Design review of a minibinder against YbaO

A phenylalanine projects from a beta strand of YbaO, an AsnC family transcriptional regulator from Pseudomonadota, and is the landmark of the site considered here. The strand offers backbone groups for pairing, and next to it lies a helix bearing tyrosines and charged side chains. The binder is a 73-residue minibinder. All structures and binding effects described here come from computation and have yet to be checked by experiment.

Target sequence: MDLDDHDRKILRLLQANAAQTVQEIADRVGLSATPVNRRIKRMEEAGLIRARVALIDQEGLGLRATLFIFVKTSRHDADWLERFSEGVARLPEVIEFYRMSGEVDYLIKVALPEIADYDAFYKKLIAIAPLSDVSASFAMEAIKNTTELPV

Starting binder sequence: GKEDKYKIFVEMEIDEETGNLSVLIRIVPSEEEISEKKLEKFRKLLRKIDEYLYKRDPKAAEEMLKAYEEFLQ

This is the structural model for those sequences.
Amino acid sequence: MDLDDHDRKILRLLQANAAQTVQEIADRVGLSATPVNRRIKRMEEAGLIRARVALIDQEGLGLRATLFIFVKTSRHDADWLERFSEGVARLPEVIEFYRMSGEVDYLIKVALPEIADYDAFYKKLIAIAPLSDVSASFAMEAIKNTTELPV
Amino acid sequence: GKEDKYKIFVEMEIDEETGNLSVLIRIVPSEEEISEKKLEKFRKLLRKIDEYLYKRDPKAAEEMLKAYEEFLQ
Repeated sequence: MDLDDHDRKILRLLQANAAQTVQEIADRVGLSATPVNRRIKRMEEAGLIRARVALIDQEGLGLRATLFIFVKTSRHDADWLERFSEGVARLPEVIEFYRMSGEVDYLIKVALPEIADYDAFYKKLIAIAPLSDVSASFAMEAIKNTTELPV
Repeated sequence: GKEDKYKIFVEMEIDEETGNLSVLIRIVPSEEEISEKKLEKFRKLLRKIDEYLYKRDPKAAEEMLKAYEEFLQ
């Protein structure tokens, strides 16, 4: 999908402030509302704009702990991979989940009310599939946490 | 049960100048079940870490380090 300068400016405005009206976006990019609507619809239909969502303050929700969990496993068979991937992805505490290159096989980011809740979360994790080595560390500070992409 | 057959290792340090806390929690499979006493010490340690991060004062750091020493025993 080829993006022109207007498309890129619309995307930058949308991901920075979703409360803008189509007319406000149009004024800022130098177009009328009709072509702005058409461009947004085209980008949504192409899947480039995945969703429009509310972003919630994690601390304001009482989720004061962010943990990064590093998983090493000797199990690499397809059945184990499917069980682990599906099971972990369904846990509501899990907000990011990656299969990694390198020494660590998986990275799991979780949001919890407190670090002390990790004990209960770990028990959920091992109930899904056998694990070899699970390490966890927690964020001392979220210096930058953004959904914005460099458009 | 089988879900209790693991060991917990905690590596913890405080940077004396900044108050920054470095914690790495490792859990690995074991032939022996982890005792309830060890789990209680682990939970206490986690609670003291939460308290230190909230208060960021020397008394909270001292209590956290004491809980860490108890956990290592």

In the starting model, the binder's second strand pairs with the target strand that runs from Ser132 to the landmark Phe138. The binder's first helix lies against the target helix beginning at Ile115 and also reaches Phe138 and Met140. Each round mutates the incumbent, the best design so far, and is judged against it.

Round 1. L21W, in the binder's second strand, is predicted to be harmless but no help. Leu21 rests against target Phe138 and Met140, whereas tryptophan keeps only Met140. Binder Ile49 gains contact with target Ile115, but Val23 loses its backbone hydrogen bond to target Ser137, and Leu53 leaves Met140. The larger ring seems to rearrange the packing without improving it, and the starting design stays.

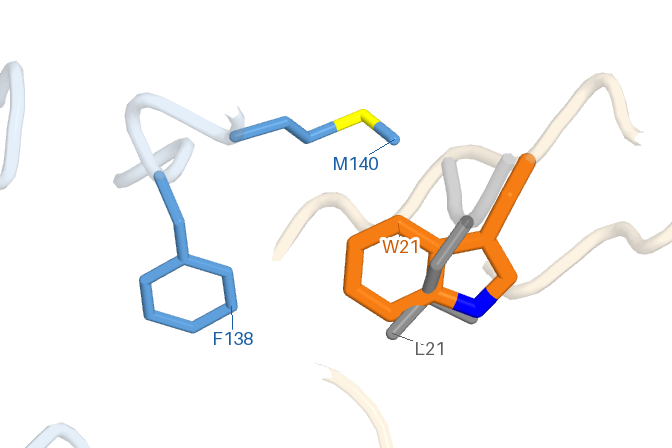
L21W is shown with target Phe138 and Met140, with the old side chain in gray, the new one in orange and target residues in blue. Only one of the repeated predictions is pictured each time, with dashes for its possible hydrogen bonds; the text goes by what most predictions agree on, which may be fewer bonds.

Round 2. I27M, further along that strand, is predicted to strengthen binding. Both residues touch target Tyr122 and share a backbone hydrogen bond with Val134, but methionine also reaches Tyr118. Its longer, unbranched side chain probably fits against these rings more readily than isoleucine, which branches next to the backbone. The I27M design becomes the incumbent.

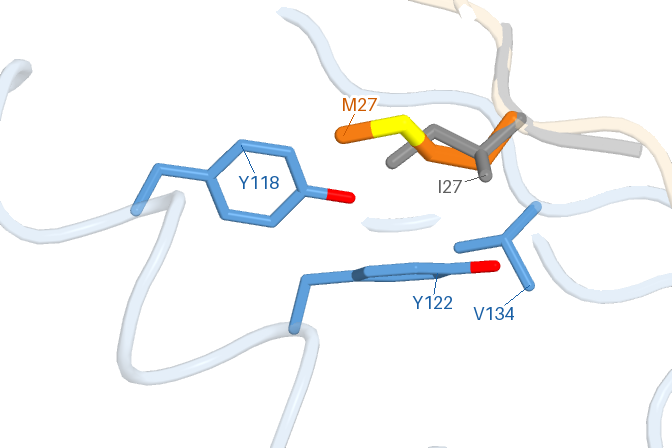
I27M is shown with target Tyr118, Tyr122 and Val134.

Round 3. K41Q, in the binder's first helix, leaves predicted binding about the same. Neither lysine nor glutamine makes a lasting contact with the target, so the positive charge apparently contributes little to the interface. The mutation is not kept.

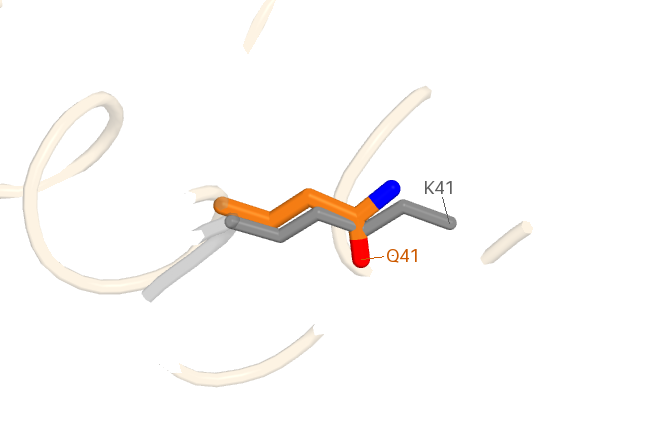
K41Q is shown with no target residue near enough to draw.

Round 4. R47F, in the same helix, is predicted to be harmless. Arginine only grazes target Ala116, and phenylalanine does no more. A hydrophobic ring generally needs a surface to bury itself against, and it seems to find little at this edge of the interface. The incumbent keeps Arg47.

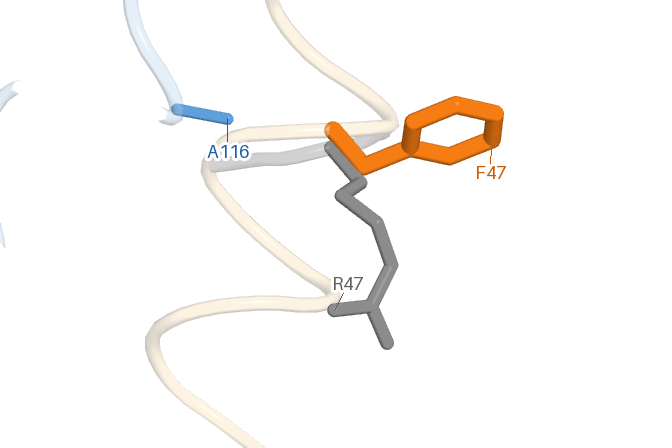
R47F is shown beside target Ala116.

Round 5. P29A, toward the end of the second strand, gives a better predicted binder. Proline lies against target Ser132, and alanine keeps that contact while adding a backbone hydrogen bond to the same residue. Proline has no amide hydrogen to donate, so replacing it likely lets the strand pairing extend further. Binder Arg43 also settles against target Asp119. P29A joins I27M in the incumbent.

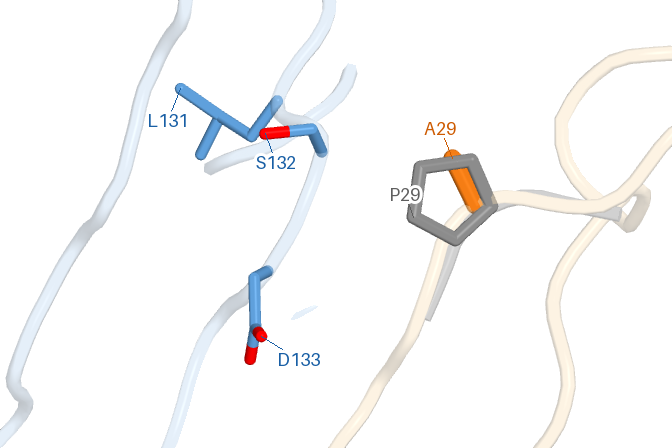
P29A is shown with target Leu131, Ser132 and Asp133.

Round 6. D50T, in the first helix, is predicted to be very harmful. Asp50 touches target Glu114 and Ile115 and hydrogen bonds to the backbone of Ile115 and Ala116. The first turn of a helix exposes amide groups that suit a carboxylate, which may outweigh repulsion from Glu114. The threonine variant cannot be placed reliably on the target, so loss of this helix cap is only an inferred cause. Asp50 stays.

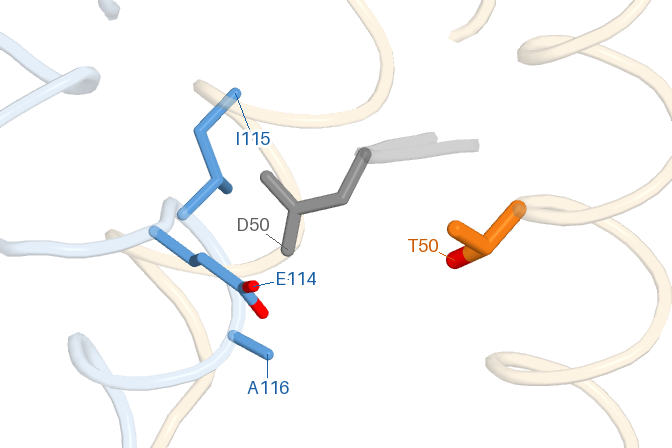
D50T is laid onto the incumbent's pose beside target Glu114, Ile115 and Ala116.

Round 7. L21F+V23H+R47I is predicted to weaken binding greatly. On the binder strand, Phe21 retains target Phe138 and Met140. His23 touches Ser137 and Phe138 and hydrogen bonds to the Phe138 backbone, replacing Val23's bond to Ser137. On the helix, Ile47 only brushes target Ala116, as arginine does. Binder Asp50 gains a salt bridge to target Arg64, and binder Arg56 bonds to the Met140 backbone. However, Asp50 loses its Glu114 contact and its bond to Ile115, and Arg43 no longer rests on target Asp119. The disturbed helix cap may explain the result, though no single mutation can be blamed. None is kept.

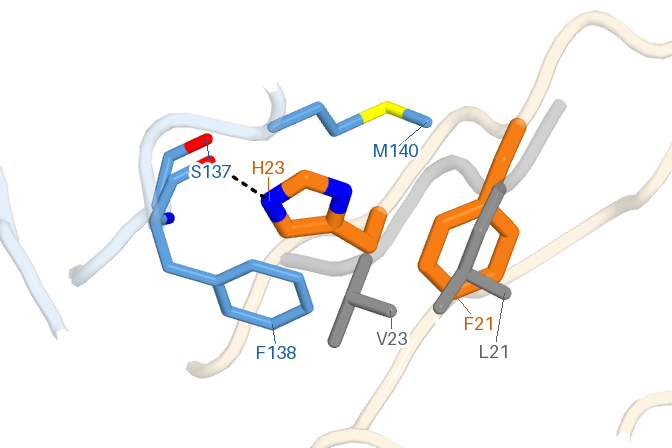
V23H and L21F are shown with target Ser137, Phe138 and Met140.

Round 8. R43Q+I49P+R56V makes a far poorer predicted binder. In the incumbent's helix, Arg43 forms a salt bridge with target Asp119 while lying near the like-charged Lys123, and Ile49 meets Phe138. Arg56, in a binder loop, skims target Met140. The variant has no dependable bound model. Glutamine removes the bridge's positive charge and proline probably disrupts the helix, but their effects cannot be separated. The incumbent stands.

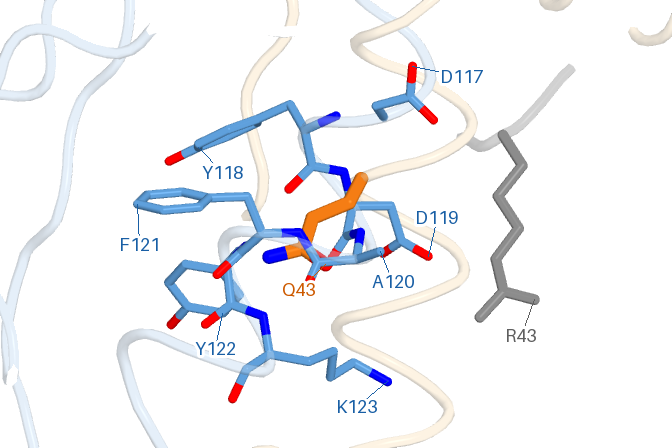
R43Q is laid onto the incumbent's pose beside target Asp117 through Lys123, including Asp119.

Round 9. I25V+D50K+R56L is predicted to weaken binding severely. The incumbent's Ile25 touches target Tyr118 and pairs with the Ala136 backbone, while Arg56 is peripheral. The new contacts are unknown because the variant's placement is uncertain. Lysine at position 50 cannot accept the capping hydrogen bonds, which makes it a likely culprit despite a charge that complements target Glu114. The other mutations may contribute too, and all are dropped.

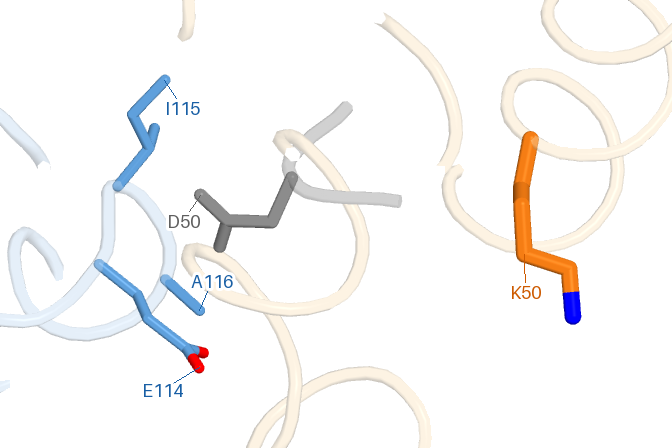
D50K is overlaid on the incumbent's pose with target Glu114, Ile115 and Ala116.

Round 10. D50N is predicted to be very harmful. Asparagine only just reaches target Glu114 and Ile115, without aspartate's hydrogen bonds to the helix backbone, and binder Arg43 loses its packing against Asp119. Asparagine is nearly the same size as aspartate, so the result suggests that the cap depends on the carboxylate itself. Relieving the repulsion from Glu114 does not appear to compensate, and Asp50 is retained.

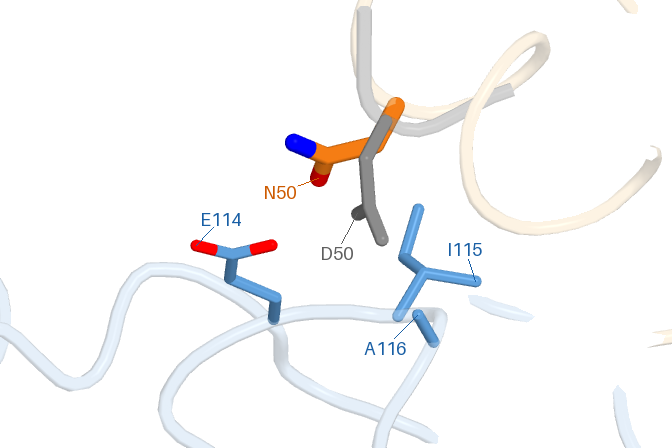
D50N is shown with target Glu114, Ile115 and Ala116.

Round 11. M27F yields a poorer predicted binder. Like methionine, phenylalanine touches target Tyr118 and Tyr122 and keeps the strand bond to Val134. Binder Tyr6 even gains a hydrogen bond to target Lys123, and binder Phe42 gains contact with Asp119. The contacts do not explain the decline, although a rigid ring may fit less comfortably than a flexible chain. Met27 remains.

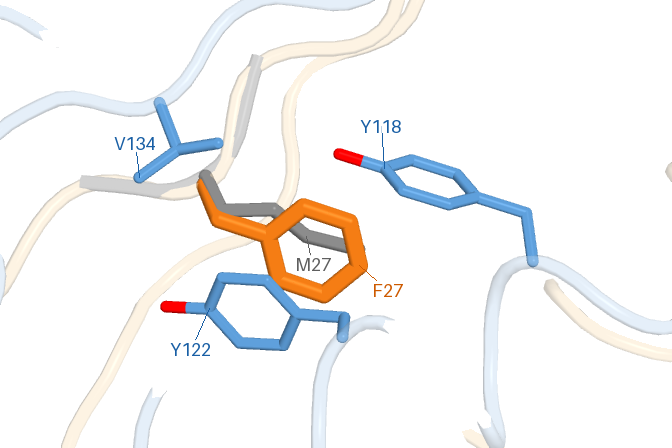
M27F is shown with target Tyr118, Tyr122 and Val134.

Round 12. I14F+A29P+E33P is predicted to be harmful. Binder positions 14, in the first strand, and 33, in a loop, have no persistent target contact before or after. Restoring Pro29 removes the backbone bond to target Ser132 and the packing of binder Arg43 against Asp119. This reverses round 5 and plausibly accounts for the loss, though the other mutations could affect the binder's fold. The set is discarded.

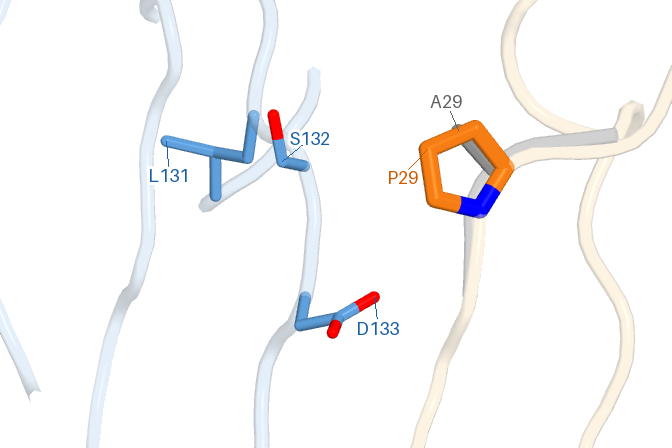
A29P is shown with target Leu131, Ser132 and Asp133.

Round 13. F9P+V23A+M27H is predicted to weaken binding. His27 keeps methionine's contacts with target Tyr118, Tyr122 and Val134, while Ala23 still touches Phe138 but lacks the bond to Ser137. Binder Arg26 and Phe42 gain contact with target Ser135 and Asp119, respectively. Position 9 stays off the interface, but proline there may distort the first strand, where Tyr6 loses target Ile126. The cause is not isolated, and the incumbent is unchanged.

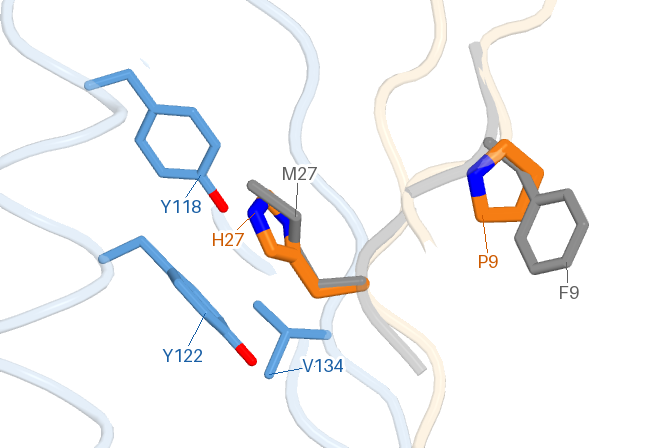
M27H and F9P are shown with target Tyr118, Tyr122 and Val134.

Round 14. V23A alone is predicted to be harmless. Alanine preserves the contact with target Phe138 and the bond to Ser137, which comes from the binder's backbone and so need not depend on valine. Binder Arg43 loses its packing against Asp119 at no evident cost. This points toward F9P, M27H or the combination as the trouble in round 13. With nothing gained, Val23 stays.

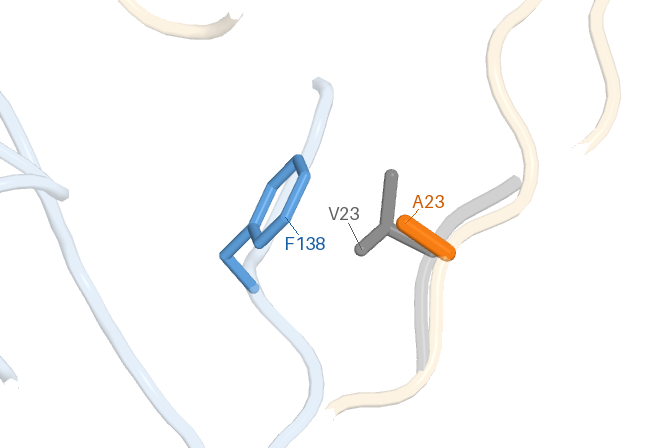
V23A is shown beside target Phe138.

Round 15. L46I, in the first helix, gives a much poorer predicted binder. Leucine sits against target Ala116, and isoleucine adds Ile115. Binder Met27, Leu39 and Phe42 all gain contact with target Asp119 as Arg43 loses its packing there. Meanwhile, binder Leu21 leaves Phe138 and Val23 loses its bond to Ser137. Moving the branch closer to the backbone may shift the helix and loosen that end of the strand pairing, a cost the new contacts do not repay. Leu46 is kept.

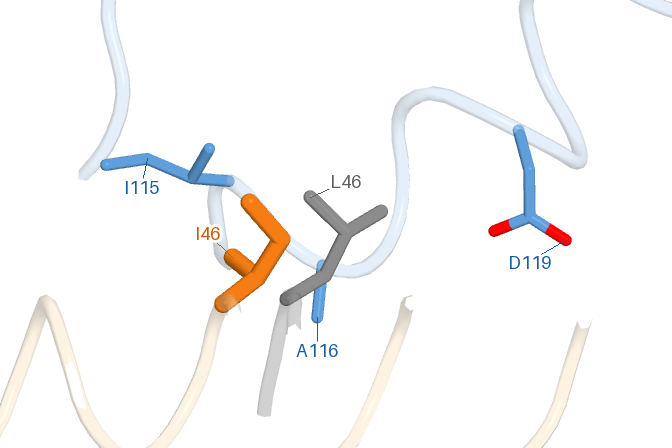
L46I is shown with target Ile115, Ala116 and Asp119.

Round 16. Y6V+F42H+R47T is predicted to be harmful. On the first strand, Tyr6 spans target Tyr122 and Ile126, but the shorter valine reaches only Tyr122. On the helix, His42 hydrogen bonds to target Asp119, which Phe42 only grazes, while Arg43 loses its salt bridge and packing there and moves away from Lys123. Thr47 remains marginal to Ala116. Reduced hydrophobic coverage and the lost salt bridge are both plausible causes, and none of the mutations is adopted.

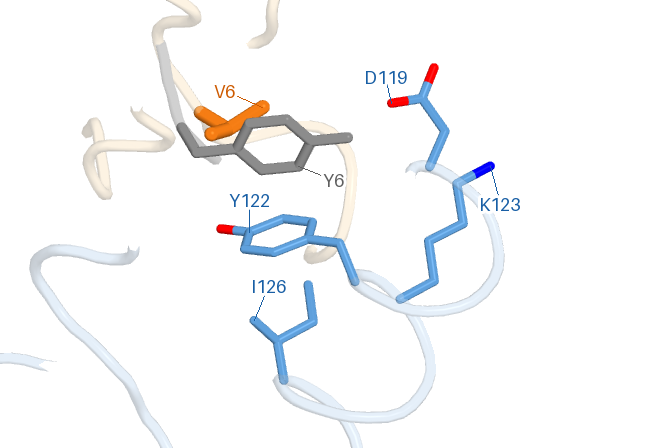
Y6V is shown with target Asp119, Tyr122, Lys123 and Ile126.

Round 17. L53I, in the first helix, is predicted to weaken binding. Leucine lies across target Phe138 and Met140, whereas isoleucine holds only Met140. Binder Tyr54 gains contact with target Arg64, evidently without making up the difference. Leucine's shape seems better suited to reaching the phenylalanine, and the incumbent keeps it.

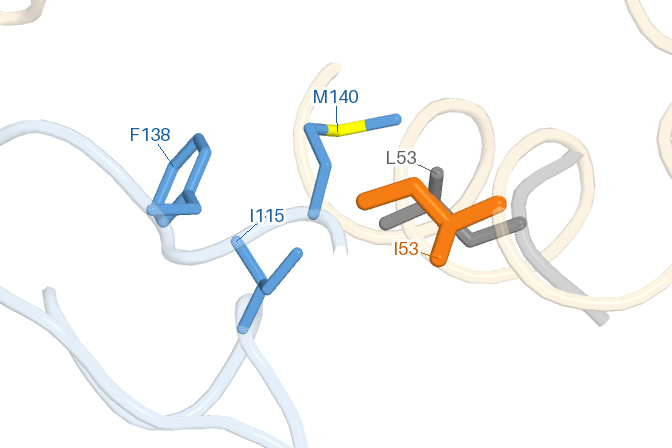
L53I is shown with target Ile115, Phe138 and Met140.

Round 18. M27N+A29Q+Y54E is predicted to be helpful. Asn27 replaces methionine's packing against target Tyr118 with a hydrogen bond, while keeping Tyr122 and the backbone bond to Val134. Gln29 preserves alanine's contact and backbone bond with Ser132. On the helix, Tyr54 skims target Arg64, and Glu54 has no regular partner. Binder Arg26 gains contact with Ser135 and Phe42 with Tyr118 and Asp119, while Arg43 loses its Asp119 packing. A compact polar residue at 27 may satisfy the tyrosine and leave room for Phe42, but the credit belongs to the set, which is carried forward whole.

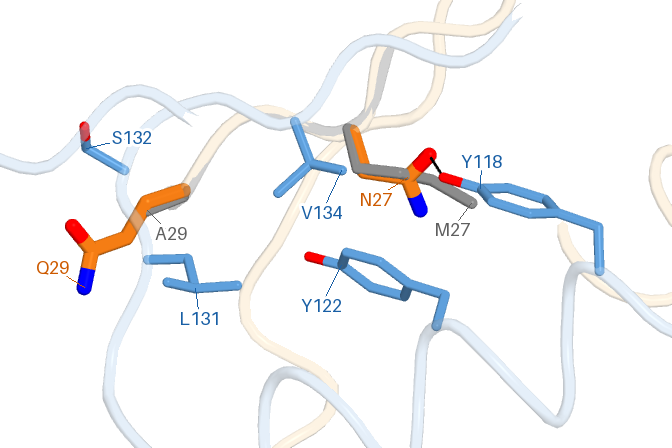
M27N and A29Q are shown with target Tyr118, Tyr122, Leu131, Ser132 and Val134.

The best design overall comes from round 18 and differs from the start by I27N+P29Q+Y54E. It is a far better predicted binder than the starting design, and its interface is modelled with confidence.

Final binder sequence: GKEDKYKIFVEMEIDEETGNLSVLIRNVQSEEEISEKKLEKFRKLLRKIDEYLEKRDPKAAEEMLKAYEEFLQ

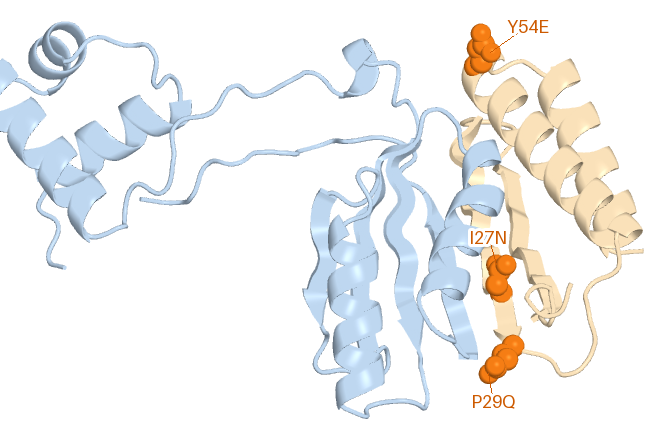
The whole final complex is shown with the target in pale blue, the binder in pale orange and side chains that differ from the start as orange spheres.

The predictions favor a binder strand that pairs with target Ser132, Val134 and Ala136 through positions 29, 27 and 25. Position 29 appears to need a backbone amide hydrogen, which alanine and glutamine both supply. Facing target Tyr118 and Tyr122, position 27 does best with methionine or, alongside its companion mutations, asparagine. Neither has a ring or a branch next to the backbone.

On the binder helix, the clearest predicted preferences are aspartate at 50 to cap the target helix, leucine at 46 against Ala116, and leucine at 53 across Phe138 and Met140. Binder Leu21, Val23 and Ile49 complete the hydrophobic cover of Phe138, and Tyr6 spans target Tyr122 and Ile126. The final model also has salt bridges from binder Asp4, Arg26 and Arg43 to target Lys123, Asp133 and Asp119, respectively, though none is tested in isolation.

The predictions argue against replacing the Asp50 carboxylate, swapping Leu46 or Leu53 for isoleucine, and placing phenylalanine at 27 or proline at 29. Proline within the other strand or the helix is also suspect, although it appears only in combinations. The single mutations tried at binder positions 21, 23, 41 and 47 are tolerated but bring no predicted gain.